Student: The target is a tail assembly chaperone from unclassified Caudoviricetes.

Its sequence is: MSQNTSTGTVLTGAGIDFFFKRRIISAFEIEARGMKMNRGPSALQQVKMLGLVPENSRSKKNGLKAIVAHIKELDPNYEPSENVKKLMA

The starting nanobody is: QVQLVESGGGLVQPGGSLRLSCAASGFTFSNYFVNWYRQVPGQGLEWVTSISSGGNTYYADSVKGRFTVSRDNPKSTVSLQMNSLKPEDTGVYYCMADPEYTSGGTHWGQGTQVTVSS

Here is the predicted structure of the unmutated complex.
């Protein structure tokens, strides 16, 4: 049995890209609860790396709005959670 | 009443295996993207693995080839098979359900302790 065998489907291309962008939204929620992600860029830094807000932006709210809008363009059926909606308000 | 409950944690020697379970109730589990995070006290959360509502799986580089995530939507459960465990895998493992195509809230379990030590 291969150690790389998965019980689900491993996506490539557009599907993997969407997954990683979706995780940025989850990172905003985690940070808003006062929890820190271990290692790696913050949620806002990741949005900057995608070019969705200016490099000098300091606004987590604007960063979150930008990634949510981007995800909706990729999948119009996407619906942000109630927690995400509150964070953007 | 919405619940996520993790189970299956414990003490295991390096090289051993554990199988964690995340059981859901009170929401339409099959519409949710389910994630596993882990945390060592005093440190931040580390993403471990995720499984989409459609069954697509994603793994952190540190666990690829050793961990396998799966879901059983009729039973409203997600399982995490952890093989070839290392001391670095020690931590509290949380499952988290995130709505994919619904306006529900994000749901977290209480966590289950995994300790990998001689």
């Amino acid at each position: 049995m291969s150690q790389n065998t998965s019980t689900g489907t491993v996506l490539t291309g557009a599907g993997i890209d969407f997954f990683f962008k979706r995780r940025i939204i989850s990172a905003f929620e985690i940070e808003a609860r006062g929890m820190k992600m271990n290692r790696g860029p913050s949620a806002l830094q990741q949005v900057k790396m995608l070019g969705l807000v200016p490099e000098n932006s300091r606004s987590k709210k604007n960063g979150l709005k930008a990634i949510v809008a981007h995800i909706k363009e990729l999948d119009p059926n996407y619906e942000p959670s109630e927690n995400v909606k509150k964070l953007m308000a | 009443q919405v619940q996520l409950v993790e189970s299956g944690g414990g003490l295991v020697q390096p090289g051993g295996s554990l199988r964690l379970s995340c059981a859901a109730s009170g929401f339409t589990f099959s519409n949710y993207f389910v994630n596993w995070y882990r945390q060592v006290p005093g440190q931040g959360l580390e993403w471990v693995t995720s499984i989409s509502s459609g069954g697509n799986t994603y793994y952190a580089d540190s666990v690829k080839g050793r961990f396998t995530v799966s879901r059983d939507n009729p039973k409203s459960t997600v399982s995490l098979q952890m093989n070839s465990l290392k001391p670095e895998d020690t931590g509290v493992y949380y499952c988290m359900a995130d709505p994919e195509y619904t306006s529900g809230g994000t749901h977290w379990g209480q966590g289950t302790q995994v300790t990998v030590s001689s």

Tutor: Every structure and change in binding here comes from a computational model judging predicted interfaces, not from measurement.

Student: The first candidate changes the binder's D to E at position 98 and S to G at position 103, both in CDR3. What happens?

Tutor: The pair is predicted to be tolerated, without gain, so the starting design remains the baseline. D98 forms a salt bridge with target R22. In a shifted pose, E98 instead pairs with target R23 and hydrogen bonds to S26, still near the target's negative E29. Position 103 only grazes the target either way.

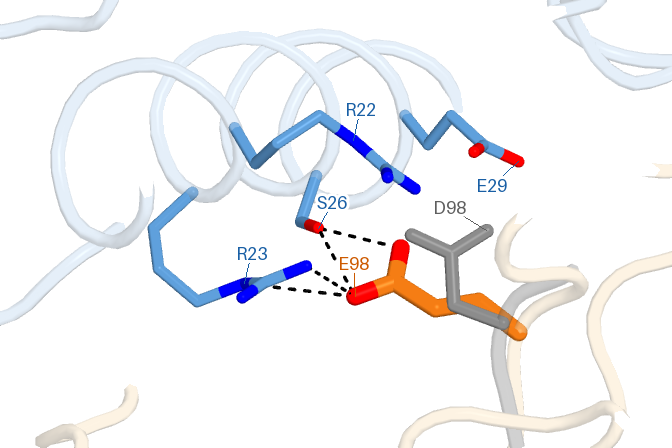
D to E at position 98, with the old side chain gray, the new one orange, and target R22, R23, S26 and E29 blue. The close-ups each come from a single predicted structure, whose polar contacts are dashed; the text goes by what most predictions agree on, which may be fewer bonds.

Student: What about D to Y at position 98?

Tutor: It underperforms in silico and is dropped. The model cannot place it reliably, so its contacts are unknown. A neutral ring cannot keep the salt bridge to target R22, which may be the cost.

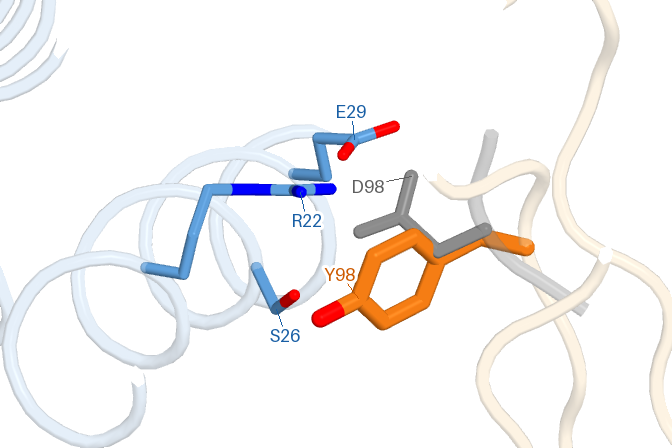
D to Y at position 98, with target R22, S26 and E29.

Student: And T to Q at position 57, in CDR2?

Tutor: This replacement is predicted to be damaging. T57 rests against target G8, whereas the glutamine version has no dependable pose to explain the result.

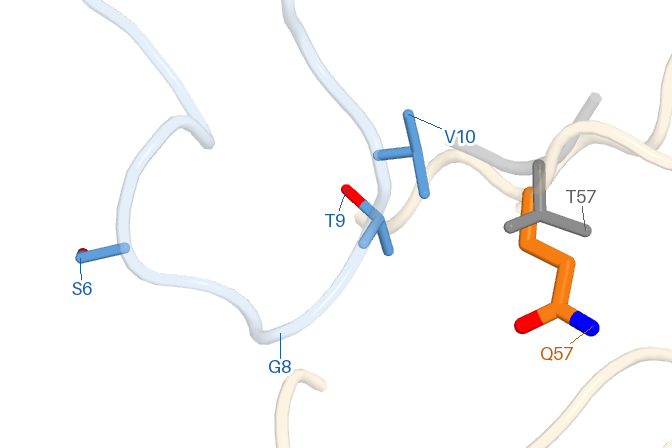
T to Q at position 57, with target S6, G8, T9 and V10.

Student: Next door, how does N to F at position 56 fare?

Tutor: It also underperforms in silico. N56 lies against target L11, which might seem to invite a hydrophobic ring, but the new pose is too uncertain to interpret. The baseline stands.

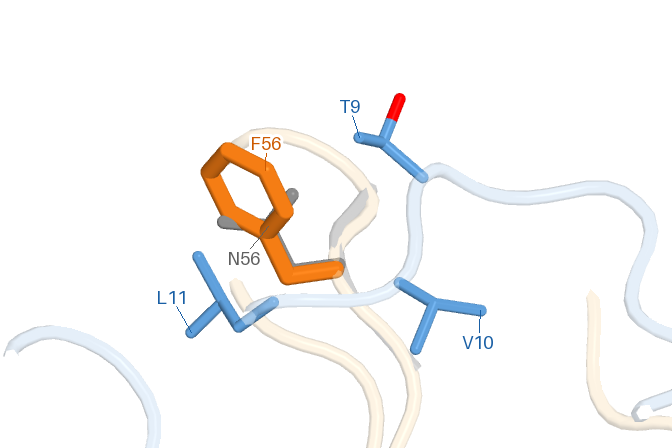
N to F at position 56, with target T9, V10 and L11.

Student: What about F to M at position 33, in CDR1, with G to F at position 105, in CDR3?

Tutor: This candidate outperforms in silico and becomes the baseline. Flexible M33 keeps the old ring's contact with target F19 and also reaches R22. F105 packs against target E82, where glycine had no steady partner. Binder Y101, T106 and W108 gain contacts with target Y78, N83 and M35 respectively, while binder N56 leaves target L11. Broader packing probably helps, but neither replacement can take the credit alone.

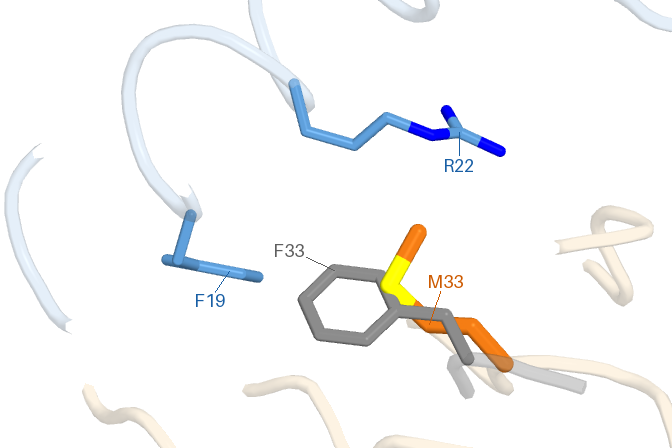
F to M at position 33, with target F19 and R22.

Student: From that baseline, what does G to N at position 104 do?

Tutor: It is predicted to be damaging, so glycine stays. The backbone hydrogen bond to target E82 survives and binder S103 gains contacts, but binder D98 loses its bond to target S26, and binder Y101 its packing against target D75. The loop may need glycine's backbone freedom here.

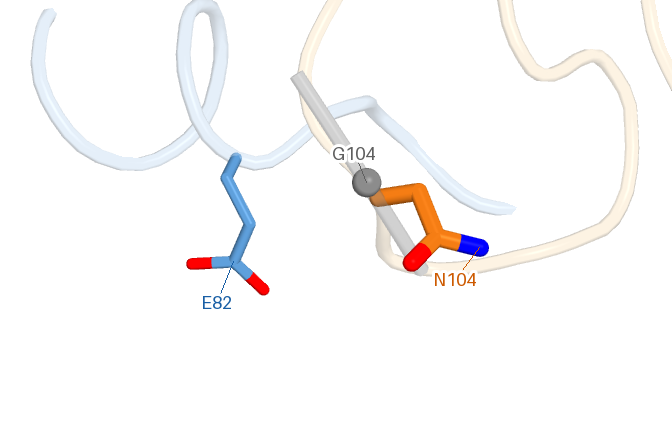
G to N at position 104, with target E82.

Student: How does T to Q at position 57 do on this baseline?

Tutor: Here it is predicted to be tolerated, though it is not adopted. T57 now has no steady target contact, and Q57 only brushes target S6, T7 and T9, so there may be less to disturb than before.

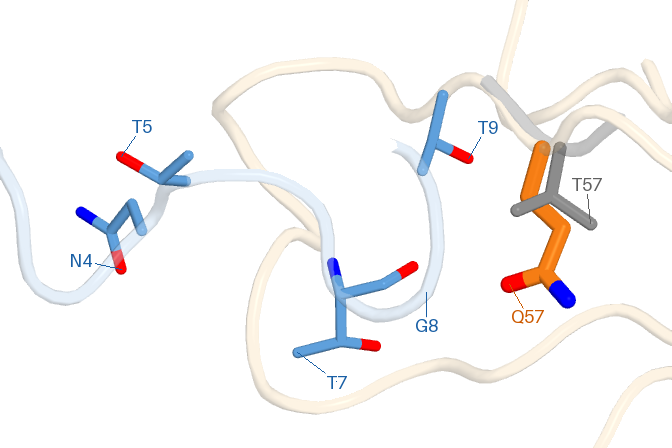
T to Q at position 57, with target N4, T5, T7, G8 and T9.

Student: And F to L at position 105?

Tutor: Leucine underperforms in silico. It still touches target E82, but binder D98, Y101 and W108 lose contacts with target S26, D75 and M35 respectively. The broader phenylalanine, which is kept, may support the surrounding loop better.

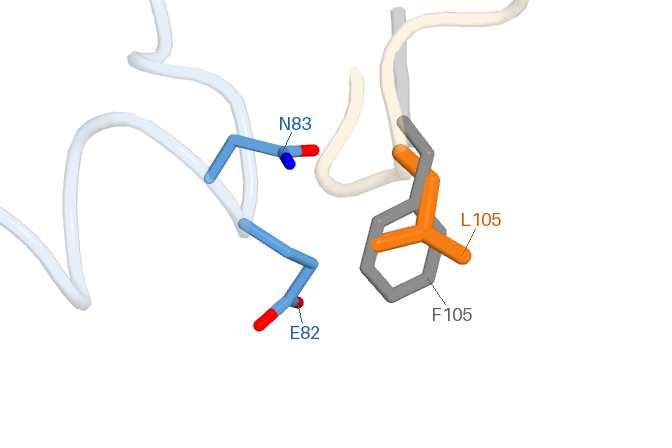
F to L at position 105, with target E82 and N83.

Student: What comes of E to D at position 100, in CDR3?

Tutor: It is predicted to be advantageous and joins the baseline. E100 only skims target Y78 and E79, whereas D100 forms a salt bridge with target R22. The shorter side chain seems to put the same charge in a more useful place, outweighing the lost bond between binder D98 and target S26.

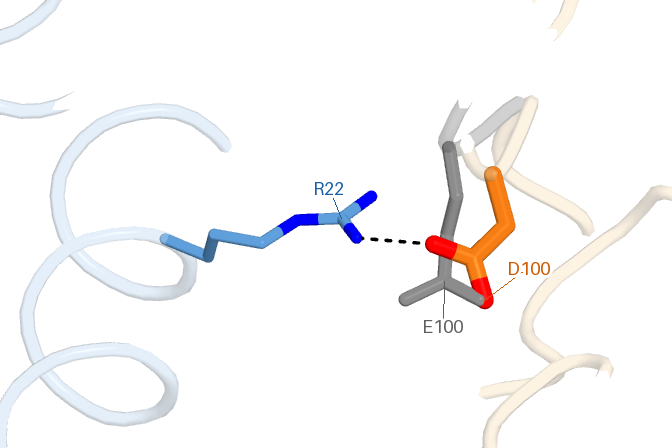
E to D at position 100, with target R22.

Student: Further along that loop, what about T to G at position 102?

Tutor: That is predicted to be severely damaging, and threonine stays. Both residues make only glancing contact with target E79, so the contacts do not explain it. An extra glycine might loosen the loop.

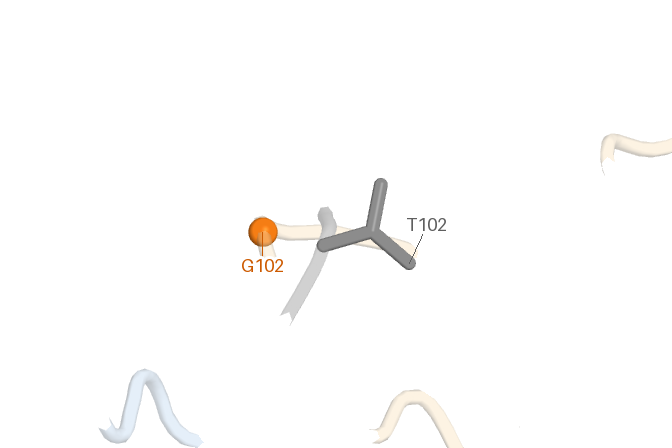
T to G at position 102, with no target residue near enough to draw.

Student: How about F to E at position 105?

Tutor: It underperforms badly in silico and is discarded. No reliable pose emerges, but exchanging a ring that packs against target E82 for a negative charge plausibly trades packing for repulsion.

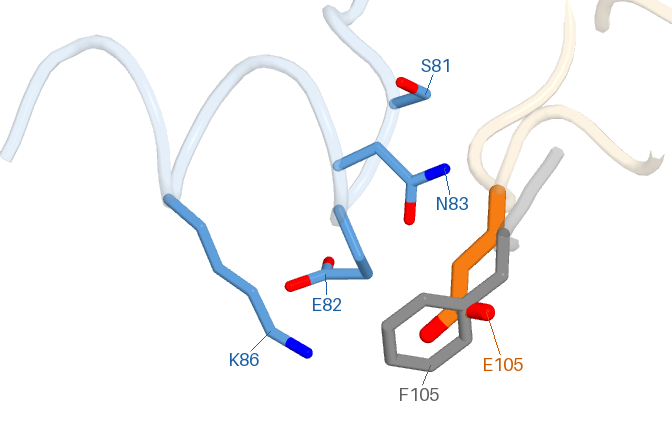
F to E at position 105, with target S81, E82, N83 and K86.

Student: What happens with D to E at position 98 on its own?

Tutor: This candidate outperforms in silico and is the new baseline. D98 by now sits near target E29 with no salt bridge. The longer E98 reaches the target's R22 and R23 and hydrogen bonds to its S26, while binder N35 gains a bond to target R23. Extra reach appears to suit this positive patch. The earlier candidate with E98 had a different baseline and also changed position 103, and either could explain its lack of gain.

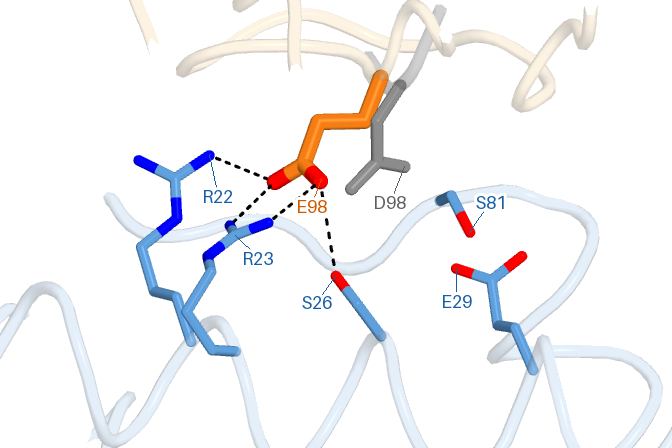
D to E at position 98, with target R22, R23, S26, E29 and S81.

Student: Then E to S at position 98, together with S to E at position 103?

Tutor: The combination is predicted to be highly damaging and is dropped. S98 loses the links to target R22, R23 and S26. E103 gives up serine's hydrogen bond to target E79 and puts a negative charge beside target E79 and E82. Binder M33, N35 and T106 lose contacts too. Both replacements look unfavorable, but their shares cannot be separated.

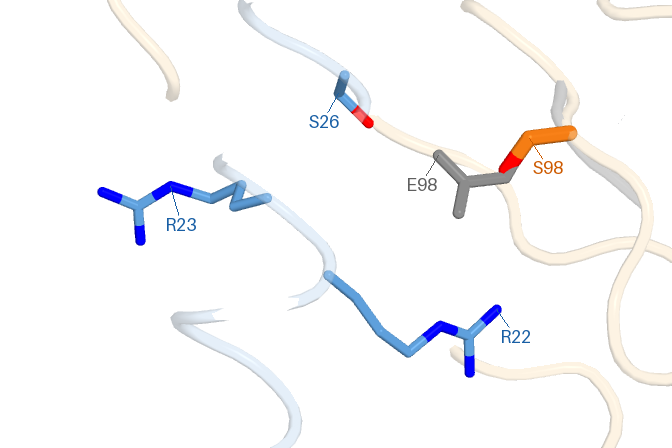
E to S at position 98, with target R22, R23 and S26.

Student: What about T to G at position 102 with S to G at position 103?

Tutor: Together they underperform in silico, so neither is kept. Position 102 remains peripheral, but G103 lacks the hydroxyl that bonds to target E79. Binder M33 also loses its packing against target R22, and binder Y101 against target D75 and Y78. A floppier loop is a possible cause.

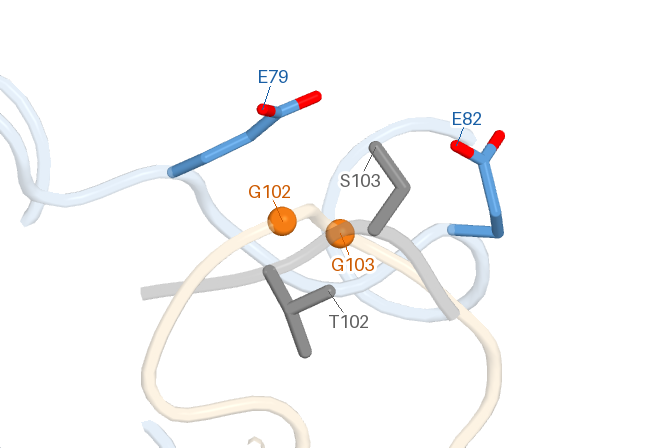
T to G at position 102 and S to G at position 103, with target E79 and E82.

Student: Back in CDR2, what does Y to F at position 59 do?

Tutor: It comes out level in silico, leaving the baseline as it is. Neither ring has a lasting target contact, so the hydroxyl seems dispensable for the interface.

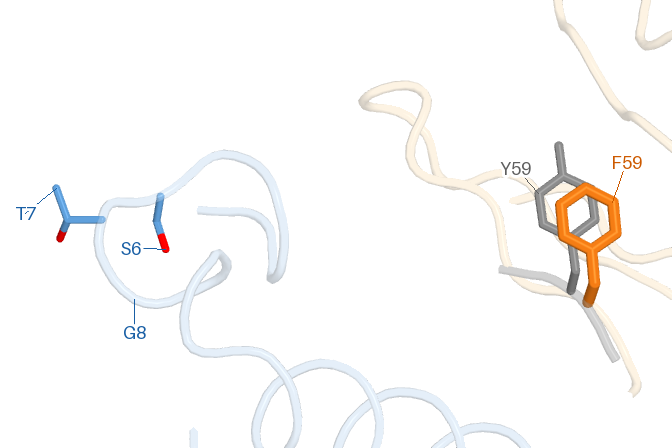
Y to F at position 59, with target S6, T7 and G8.

Student: And G to N at position 104 on the present baseline?

Tutor: It underperforms by a wide margin in silico. The backbone bond to target E82 persists and binder S103 gains hydrogen bonds to target E82 and K85, but binder M33 comes off target R22. Those changes hardly explain so large a drop, though both candidates with N104 suggest a loop shape that prefers glycine.

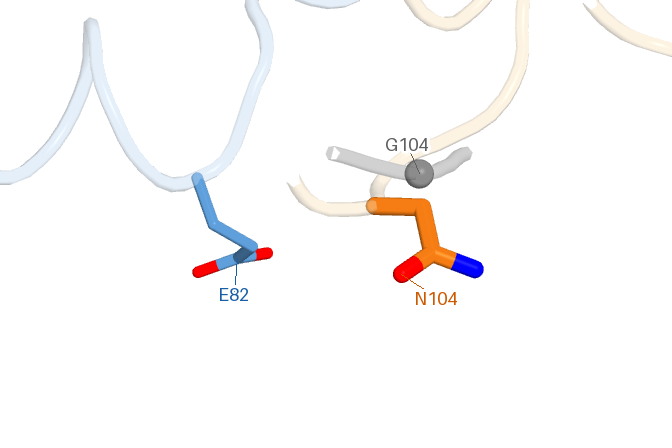
G to N at position 104, with target E82.

Student: How does Y to E at position 58, in CDR2, fare?

Tutor: It is predicted to be damaging, so tyrosine stays. E58 still touches target F19 and adds a salt bridge to R23. However, binder N35 loses its bond to that arginine, and binder W47 loses target F19 and F20. The new charge pair apparently cannot repay the disrupted aromatic cluster.

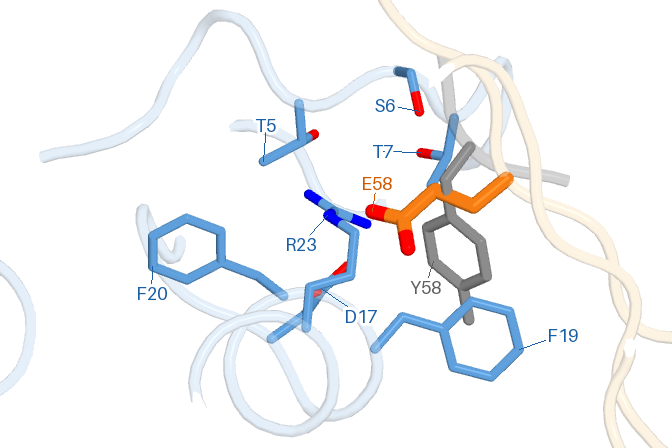
Y to E at position 58, with target residues including F19, F20 and R23.

Student: What about S to N at position 103?

Tutor: Asparagine is predicted to be tolerated, but is not carried forward. It loses the hydrogen bond to target E79 and merely grazes E79, E82 and K85, suggesting that this bond matters little by itself.

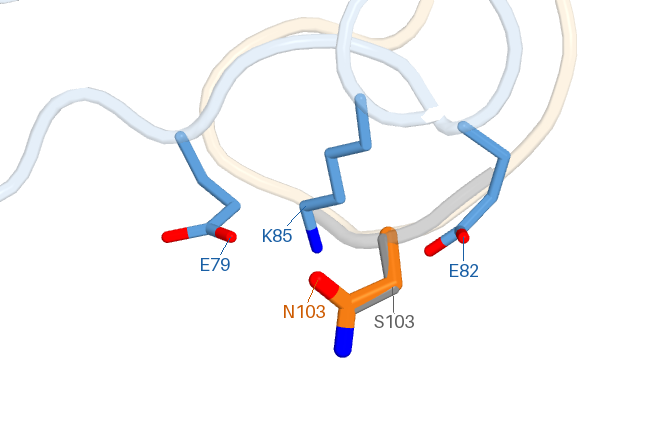
S to N at position 103, with target E79, E82 and K85.

Student: And G to S at position 55, in CDR2?

Tutor: The result is neutral in silico, and the baseline holds. G55 brushes target S6, while S55 has no steady partner. Binder Q43 gains contact with target N38, without evident benefit.

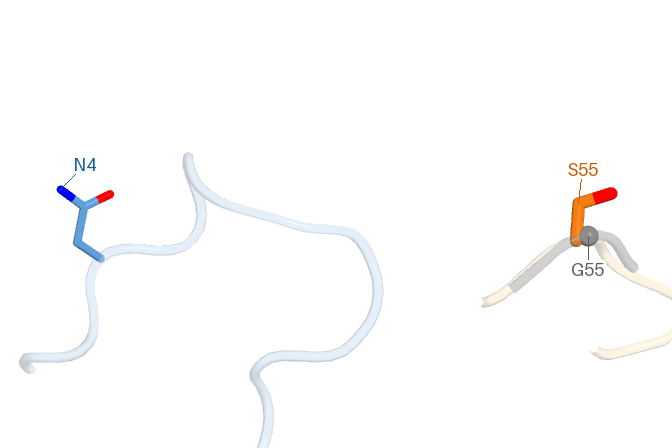
G to S at position 55, with target N4.

Student: Which design is best overall?

Tutor: It combines F to M at position 33, D to E at position 98, E to D at position 100 and G to F at position 105. It far outperforms the start in silico, and its interface is predicted with confidence.

Its sequence is: QVQLVESGGGLVQPGGSLRLSCAASGFTFSNYMVNWYRQVPGQGLEWVTSISSGGNTYYADSVKGRFTVSRDNPKSTVSLQMNSLKPEDTGVYYCMAEPDYTSGFTHWGQGTQVTVSS

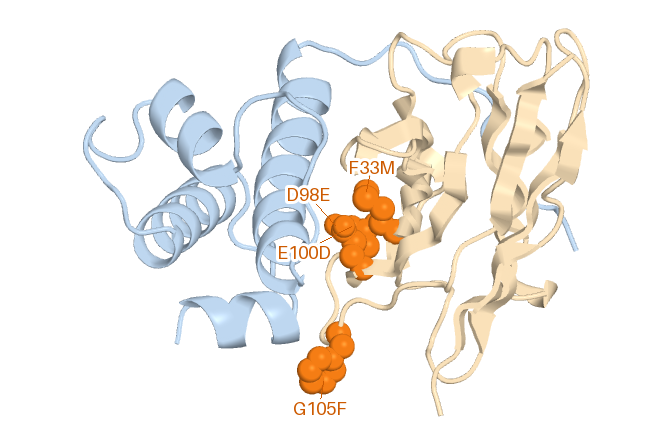
The final complex, with the target pale blue, the binder pale orange and side chains that differ from the start as orange spheres.

Student: So what does this target want from a binder?

Tutor: The predictions favor acids of suitable length facing the target's R22 and R23: glutamate at binder position 98 to reach both, and aspartate at 100 for R22. They favor hydrophobic packing around target F19 from binder M33, W47 and Y58. Framework Y37, L45 and W108 cover the target's patch of I30, M35 and M37, although no replacement tests them.

In CDR3, the favored design holds Y101 against target D75, N77 and Y78, with T106 hydrogen bonding to target E29 and N83. It keeps threonine at 102, glycine at 104 and an aromatic ring at 105. Binder positions 55, 59 and 103 appear to accept mild replacements.

The predictions argue against acids near target E79 and E82, removing the charge at binder position 98, glycine at 102, and trading the ring at 58 for a salt bridge.